The target was a YdbL family protein from a Rhodospirillaceae bacterium.

Target sequence: MTMLSSDLSRRSVLALLAAVPVSIALYRPAAAQSLDEARSQGYLGERPDGYVAKHDPASPGWVDGLMVDINEQRRAKYSELAVNNGTSLEAVEIVAGEKIIENLAPGSYYMDAAGNWMQK

Starting binder: DKLKKKKKELIQKEMIKSLIDIEEAEEDPSPKNLKKVKEAYNFLNKLGSAENLSDLGFSEKQIKIYKKAGKRAKKVVKKYPKTIKKYIQ

The predicted pose of the binder on its target:
């Protein structure tokens, strides 16, 4: 009903920022739910530039498709923010990465600046 | 001069964080997200009263975006006063 523009926009934002409030379950996109699962299982971790990467190379096959989808959505959002703020895509990516890693649940994986895997 | 460049970089970094926090709270006004927008609003208020952004090298276009961000943050904070009062200082 309201799916043509507002639902797509909300879906993109939630997937990029990786937080889906339980109280808004009707608007929970499948990609954001699957990302929460992949991060909690240690299949995907967060890079300092705001993109996900495979932490566990033995991850199930669905994780590869999820990673591509999440990173495409994030790049699109970061590009939009860069244009709207008159700044480079790279600057937005770094800031977004910091925010995402700062807000990760305990036990989730992330990469430090040197490319080493760390755990929250 | 080097100090001005570093100050501009720090302000720009915090501004980008603020814009992301504002957009997130506009879509999902949870207590966690509203706390971040309250912090963004406080930062944007201090910035507008304490700094001459043009002297720091921000363009007129960037300054307009930042002023609009302050208004957006204020609108979000004022829209959810009970949540702010109950869960956030």
């Amino acid at each position: 009903m309201t799916m043509l523009s507002s639902d797509l926009s909300r879906r993109s934002v939630l997937a990029l920022l990786a937080a889906v409030p339980v109280s808004i379950a009707l608007y929970r996109p499948a990609a954001a739910q699957s990302l929460d699962e992949a991060r909690s299982q240690g299949y995907l971790g967060e890079r300092p530039d705001g993109y996900v990467a495979k932490h566990d190379p033995a991850s199930p096959g669905w994780v590869d498709g999820l990673m591509v989808d999440i990173n495409e959505q994030r790049r699109a959002k970061y590009s939009e923010l860069a244009v709207n703020n008159g700044t480079s895509l790279e600057a937005v990516e770094i800031v977004a990465g910091e925010k995402i890693i700062e807000n990760l649940a305990p036990g989730s994986y992330y990469m430090d600046a040197a490319g080493n895997w760390m755990q929250k | 001069d080097k100090l001005k460049k570093k100050k501009k970089e720090l302000i720009q970094k915090e501004m980008i964080k603020s814009l992301i926090d504002i957009e997130e709270a506009e879509e999902d006004p949870s207590p966690k997200n509203l706390k971040k927008v309250k912090e963004a609003y406080n930062f944007l208020n201090k910035l507008g009263s304490a700094e001459n952004l043009s002297d720091l090298g921000f363009s007129e276009k960037q300054i307009k975006i930042y002023k609009k961000a302050g208004k957006r943050a204020k609108k979000v904070v004022k829209k959810y006063p009970k949540t702010i009062k109950k869960y956030i200082q």

All the structures and binding outcomes here were computed, not measured.

The first variant changed binder Glu24 to Lys and Asp28 to Glu. Glu24 had formed a salt bridge with target Lys99, while Asp28, in a loop, had no stable contact. Predicted affinity went down. Neither new residue engaged the target. The lost bridge was the likelier cause, though the mutations were not tested separately.

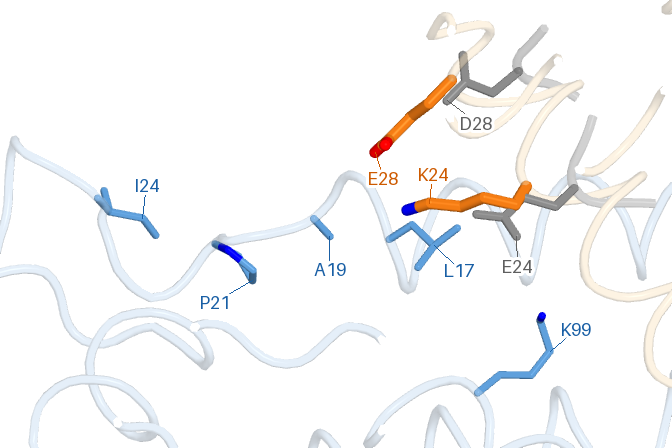
Glu24 to Lys and Asp28 to Glu, with old side chains gray, new ones orange and target residues, including Lys99, blue. Here and below, any dashes link polar atoms that lie close in one sampled model; the description keeps to bonds found in a majority of the models.

Next came Lys36 to Asp in the binder's second helix, where the lysine had grazed target Asn103. With this mutation, the modelled binder held the target more firmly, and it became the baseline. Asp36 only brushed target Lys99, but the binder shifted, bringing its Ile20 onto target Val95 and its Glu23 onto target Leu81. Replacing a positive charge with a negative one near Lys99 plausibly helped.

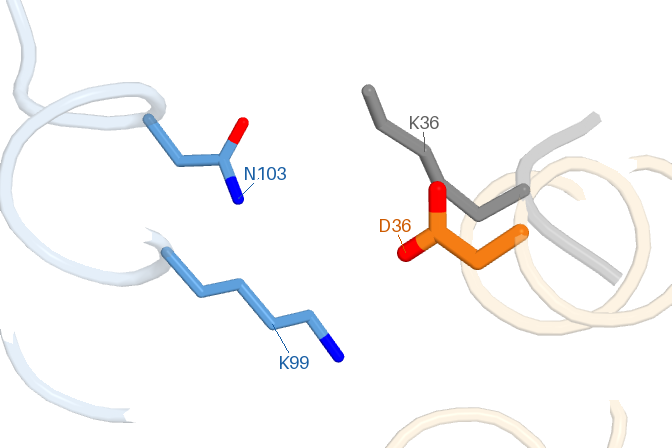
Lys36 to Asp, with target Lys99 and Asn103.

Binder Glu27, at the fringe of target Lys77, was changed to Asp. When this was introduced, the predicted complex was about as tight, so the baseline stood. The binder moved, but Asp27 made similarly faint contact, so side-chain length seemed to matter little here.

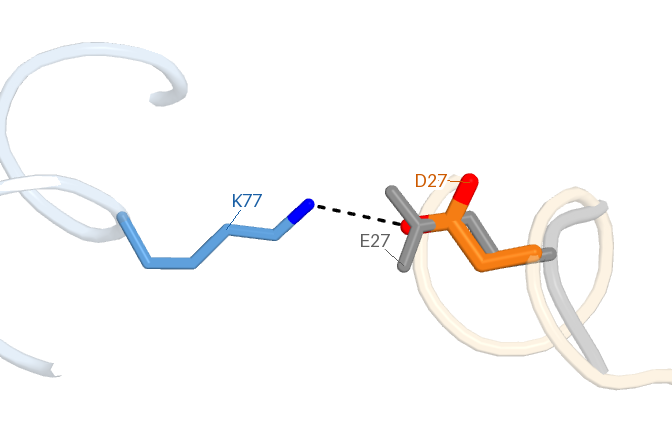
Glu27 to Asp, with target Lys77.

Lys13 to Phe replaced a first-helix binder residue that had paired with target Glu98. Upon this mutation, the complex was predicted to form less readily. The ring lay against target Val95 and Glu98 in a shifted pose, but that packing apparently could not make up for the salt bridge.

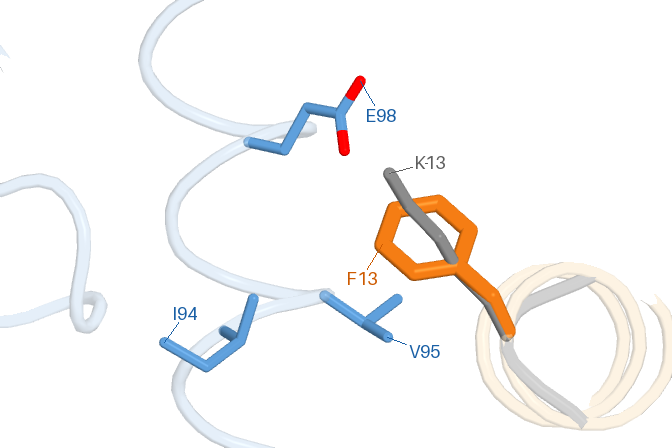
Lys13 to Phe, with target Ile94, Val95 and Glu98, the old binder overlaid on the new pose.

Glu23 to Asp shortened a binder side chain that had bridged to target Lys77 and rested on target Leu81. Given this mutation, the binder was expected to bind about the same, and the baseline stayed. Asp23 hardly reached either residue, suggesting those contacts contributed little.

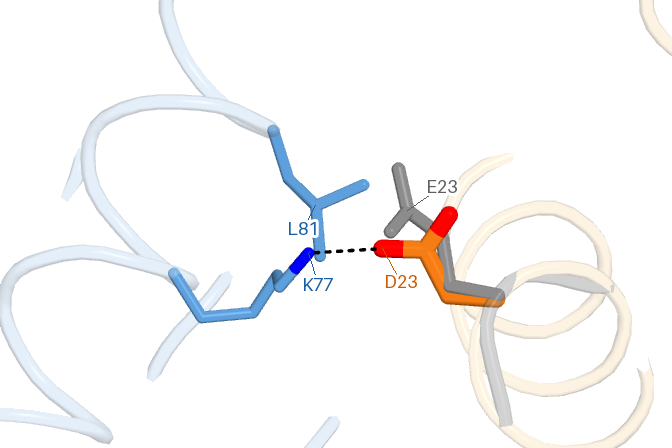
Glu23 to Asp, with target Lys77 and Leu81, the old binder overlaid on the new pose.

Binder Lys17, which had leaned on target Val95, was changed to Arg. The prediction placed this variant above the baseline, and it was carried forward. In an adjusted pose, Arg17 packed along target Val95 and Lys99 and formed a salt bridge with target Glu102. Arginine's reach and broad charged tip probably outweighed any repulsion from Lys99.

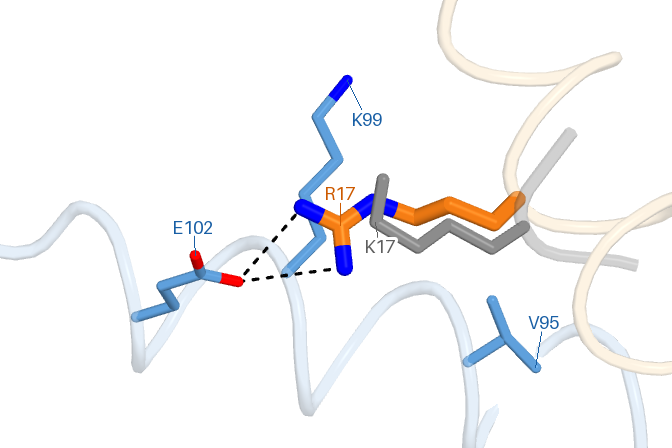
Lys17 to Arg, with target Val95, Lys99 and Glu102.

Another variant combined binder Lys13 to Trp with Lys32 to His. Lys13 had bridged to target Glu98, and Lys32 had skimmed target Asn103. Predicted affinity fell sharply. The binder repositioned, with Trp13 covering target Ile94, Val95 and Glu98 and hydrogen bonding to the last, while His32 hydrogen bonded to Asn103. The blame could not be divided, but the result fit the Phe variant in suggesting that position 13 needed its charge.

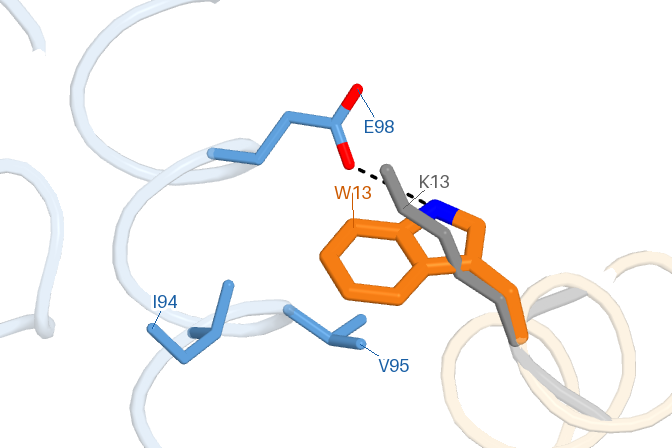
Lys13 to Trp, with target Ile94, Val95 and Glu98, the old binder overlaid on the new pose.

Arg17 to Val replaced the binder residue spanning target Val95, Lys99 and Glu102. With it, the modelled binder held the target far less firmly. Val17 scarcely reached Val95, and the binder moved, rearranging its contacts around target Asn85 and losing a bridge between its Glu27 and target Lys77. Valine likely lacked both the length and the charge for this site.

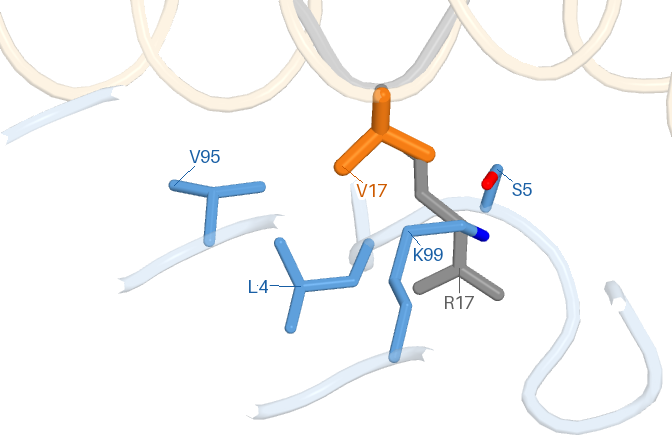
Arg17 to Val, with target Leu4, Ser5, Val95 and Lys99, the old binder overlaid on the new pose.

Binder Ile20, seated on target Val95 and Ala96, was changed to Thr. When this was introduced, the predicted complex was much weaker. Thr20 lay against target Lys99 instead, and in the altered pose binder Asp36 lost a salt bridge it had by then formed with that lysine. A smaller, polar residue probably suited the hydrophobic patch poorly.

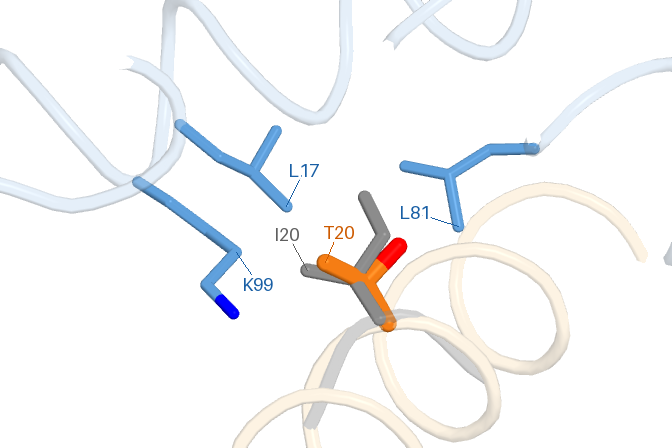
Ile20 to Thr, with target Leu17, Leu81 and Lys99, the old binder overlaid on the new pose.

Glu24 to Tyr revisited one of the binder's salt bridges to target Lys99. Upon this mutation, the complex was predicted to form less readily. Tyr24 only grazed the lysine, and binder Ile16 slipped off target Ala91. Together with the earlier Lys substitution, this pointed to a preference for an acid at position 24.

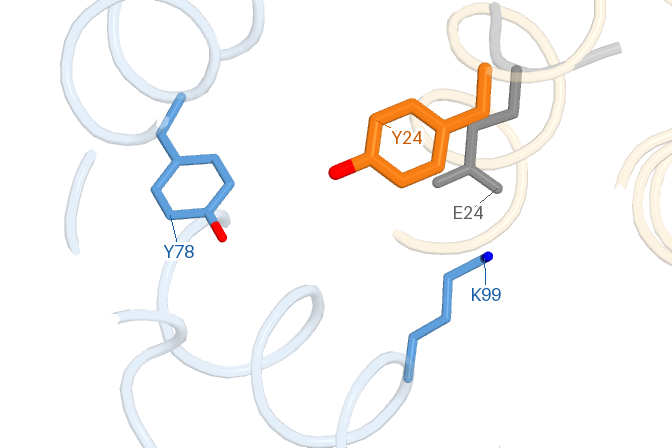
Glu24 to Tyr, with target Tyr78 and Lys99.

Ile16 to Val trimmed a binder side chain nestled among target Thr87, Ala91, Val92 and Val95. Given this mutation, the binder was expected to bind worse. Val16 kept the valine contacts but lost Thr87 and Ala91, presumably leaving the patch underfilled.

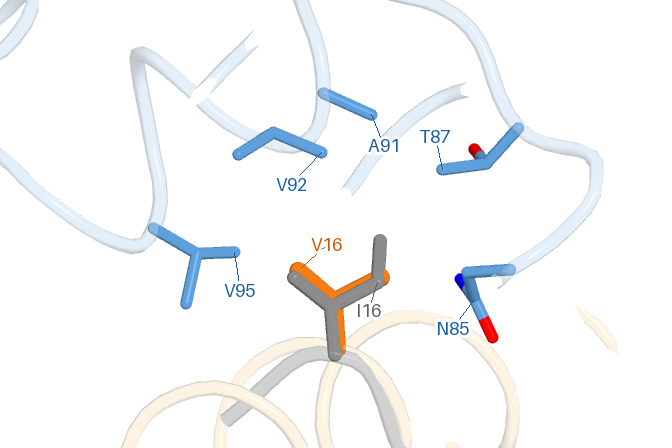
Ile16 to Val, with target Asn85, Thr87, Ala91, Val92 and Val95.

Binder Arg17 to Gly was paired with Glu23 to Ser. Arg17 had touched target Val95, Lys99 and Glu102, while Glu23 had bridged to target Lys77 and sat near target Glu80. This variant was computed to fall far below the baseline. Gly17 made almost no contact, Ser23 hydrogen bonded to Lys77, and as the binder shifted, its Glu24 and Asp36 let go of target Lys99. The earlier single mutations made losing arginine the main suspect, although Ser23 was never tested alone.

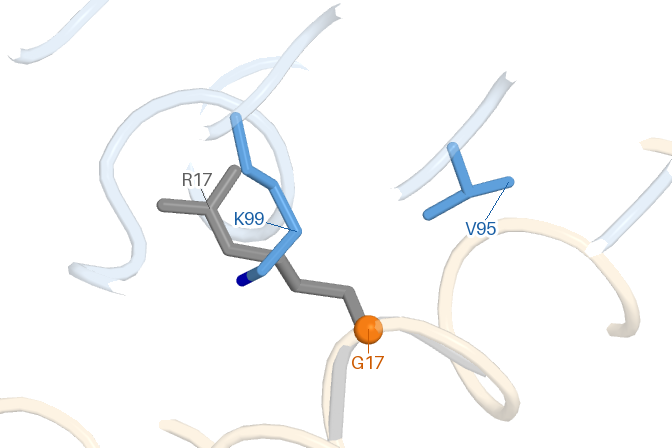
Arg17 to Gly, with target Val95 and Lys99, the old binder overlaid on the new pose.

Binder Asp21, another salt-bridge partner of target Lys99, was changed to Leu. Predicted affinity dropped. Leu21 rested against the lysine but could not complement its charge, which likely explained the loss.

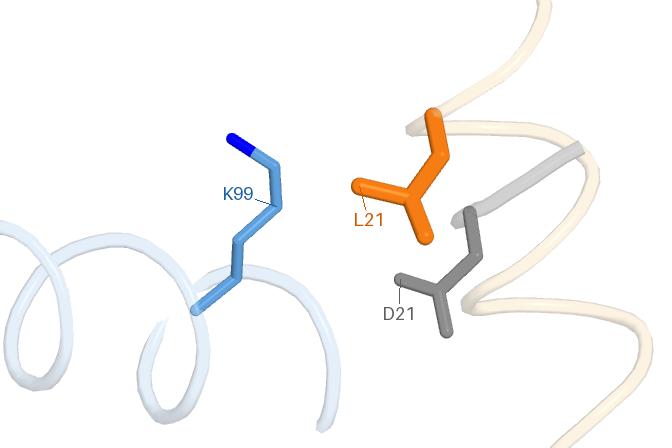
Asp21 to Leu, with target Lys99.

Ile16 to Leu moved the branch point of the binder side chain lying on target Thr87, Ala91, Val92 and Val95. With it, the modelled binder held the target less firmly. Leu16 kept those neighbors and added target Asn85, so the contacts alone did not explain the result. The pose shifted, hinting that isoleucine's shape mattered as well as its size.

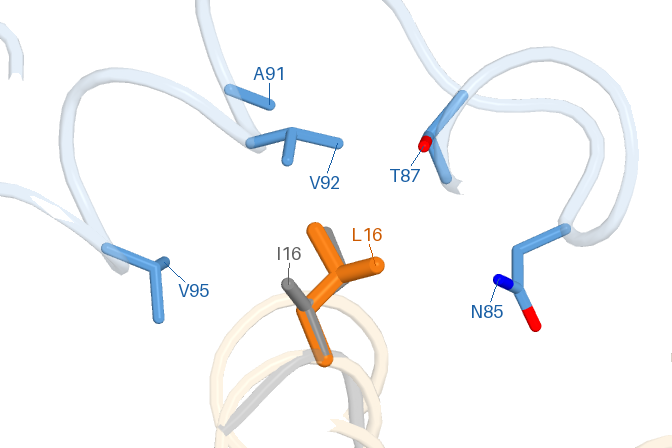
Ile16 to Leu, with target Asn85, Thr87, Ala91, Val92 and Val95, the old binder overlaid on the new pose.

Asp21 to Ala returned to the binder aspartate paired with target Lys99. When this was introduced, the predicted complex was weaker. Ala21 hardly met the lysine. Since both small and bulky neutral residues did worse, the missing charge was the probable reason.

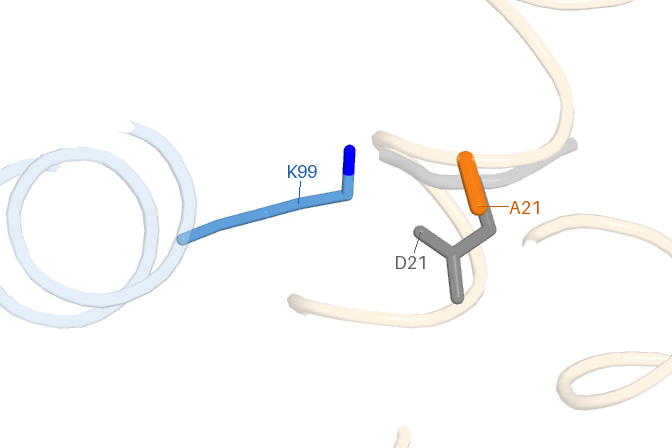
Asp21 to Ala, with target Lys99.

Binder Leu19 to Ser came with Ala69 to Gln. Leu19 had pressed against target Asn85, while Ala69, in the third helix, had no lasting contact. Upon these mutations, the complex was predicted to form more readily, and both were kept. Ser19 hydrogen bonded to Asn85, and Gln69 lightly touched it. Polar partners may have suited this loop-adjacent asparagine better, but neither mutation could be credited alone.

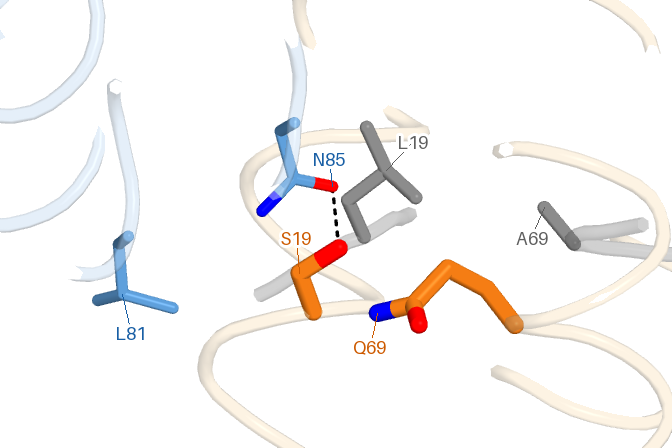
Leu19 to Ser and Ala69 to Gln, with target Leu81 and Asn85.

That variant was the overall best, carrying Lys17 to Arg, Leu19 to Ser, Lys36 to Asp and Ala69 to Gln. It had a confidently modelled interface and was predicted to bind far better than the starting design.

Final binder: DKLKKKKKELIQKEMIRSSIDIEEAEEDPSPKNLKDVKEAYNFLNKLGSAENLSDLGFSEKQIKIYKKQGKRAKKVVKKYPKTIKKYIQ

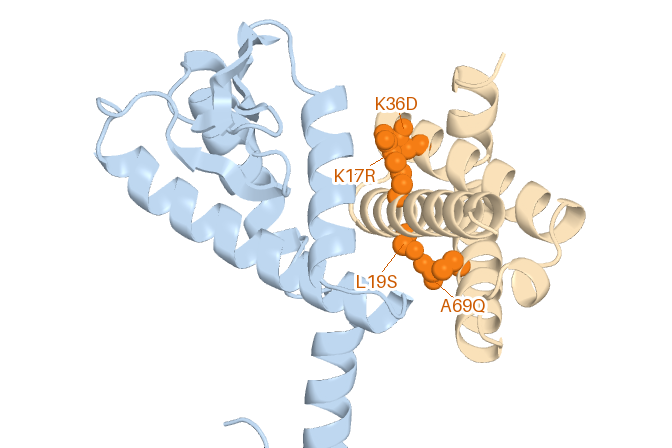
The final complex, with the target pale blue, the binder pale orange and the mutated side chains as orange spheres.

Overall, the predictions favored a hydrophobic center bordered by matched charges, mostly on the binder's first helix. Binder Ile16 and Ile20 covered the target patch of Thr87, Ala91, Val92, Val95 and Ala96. Binder Lys13 and Arg17 supplied long, positive side chains for target Glu98 and Glu102, while the acids at binder positions 21, 24 and 36 surrounded target Lys99. Near target Asn85, binder Ser19 and Gln69 were favored as a pair, alongside backbone hydrogen bonding from binder Gln62 and packing from Ile65. Binder positions 23 and 27 each tolerated Glu or Asp.

The changes to avoid, going by the predictions, were shrinking or reshaping the central isoleucines, putting short uncharged residues at binder position 17, and trading the salt bridges at positions 13, 21 or 24 for neutral side chains, even ones that added packing.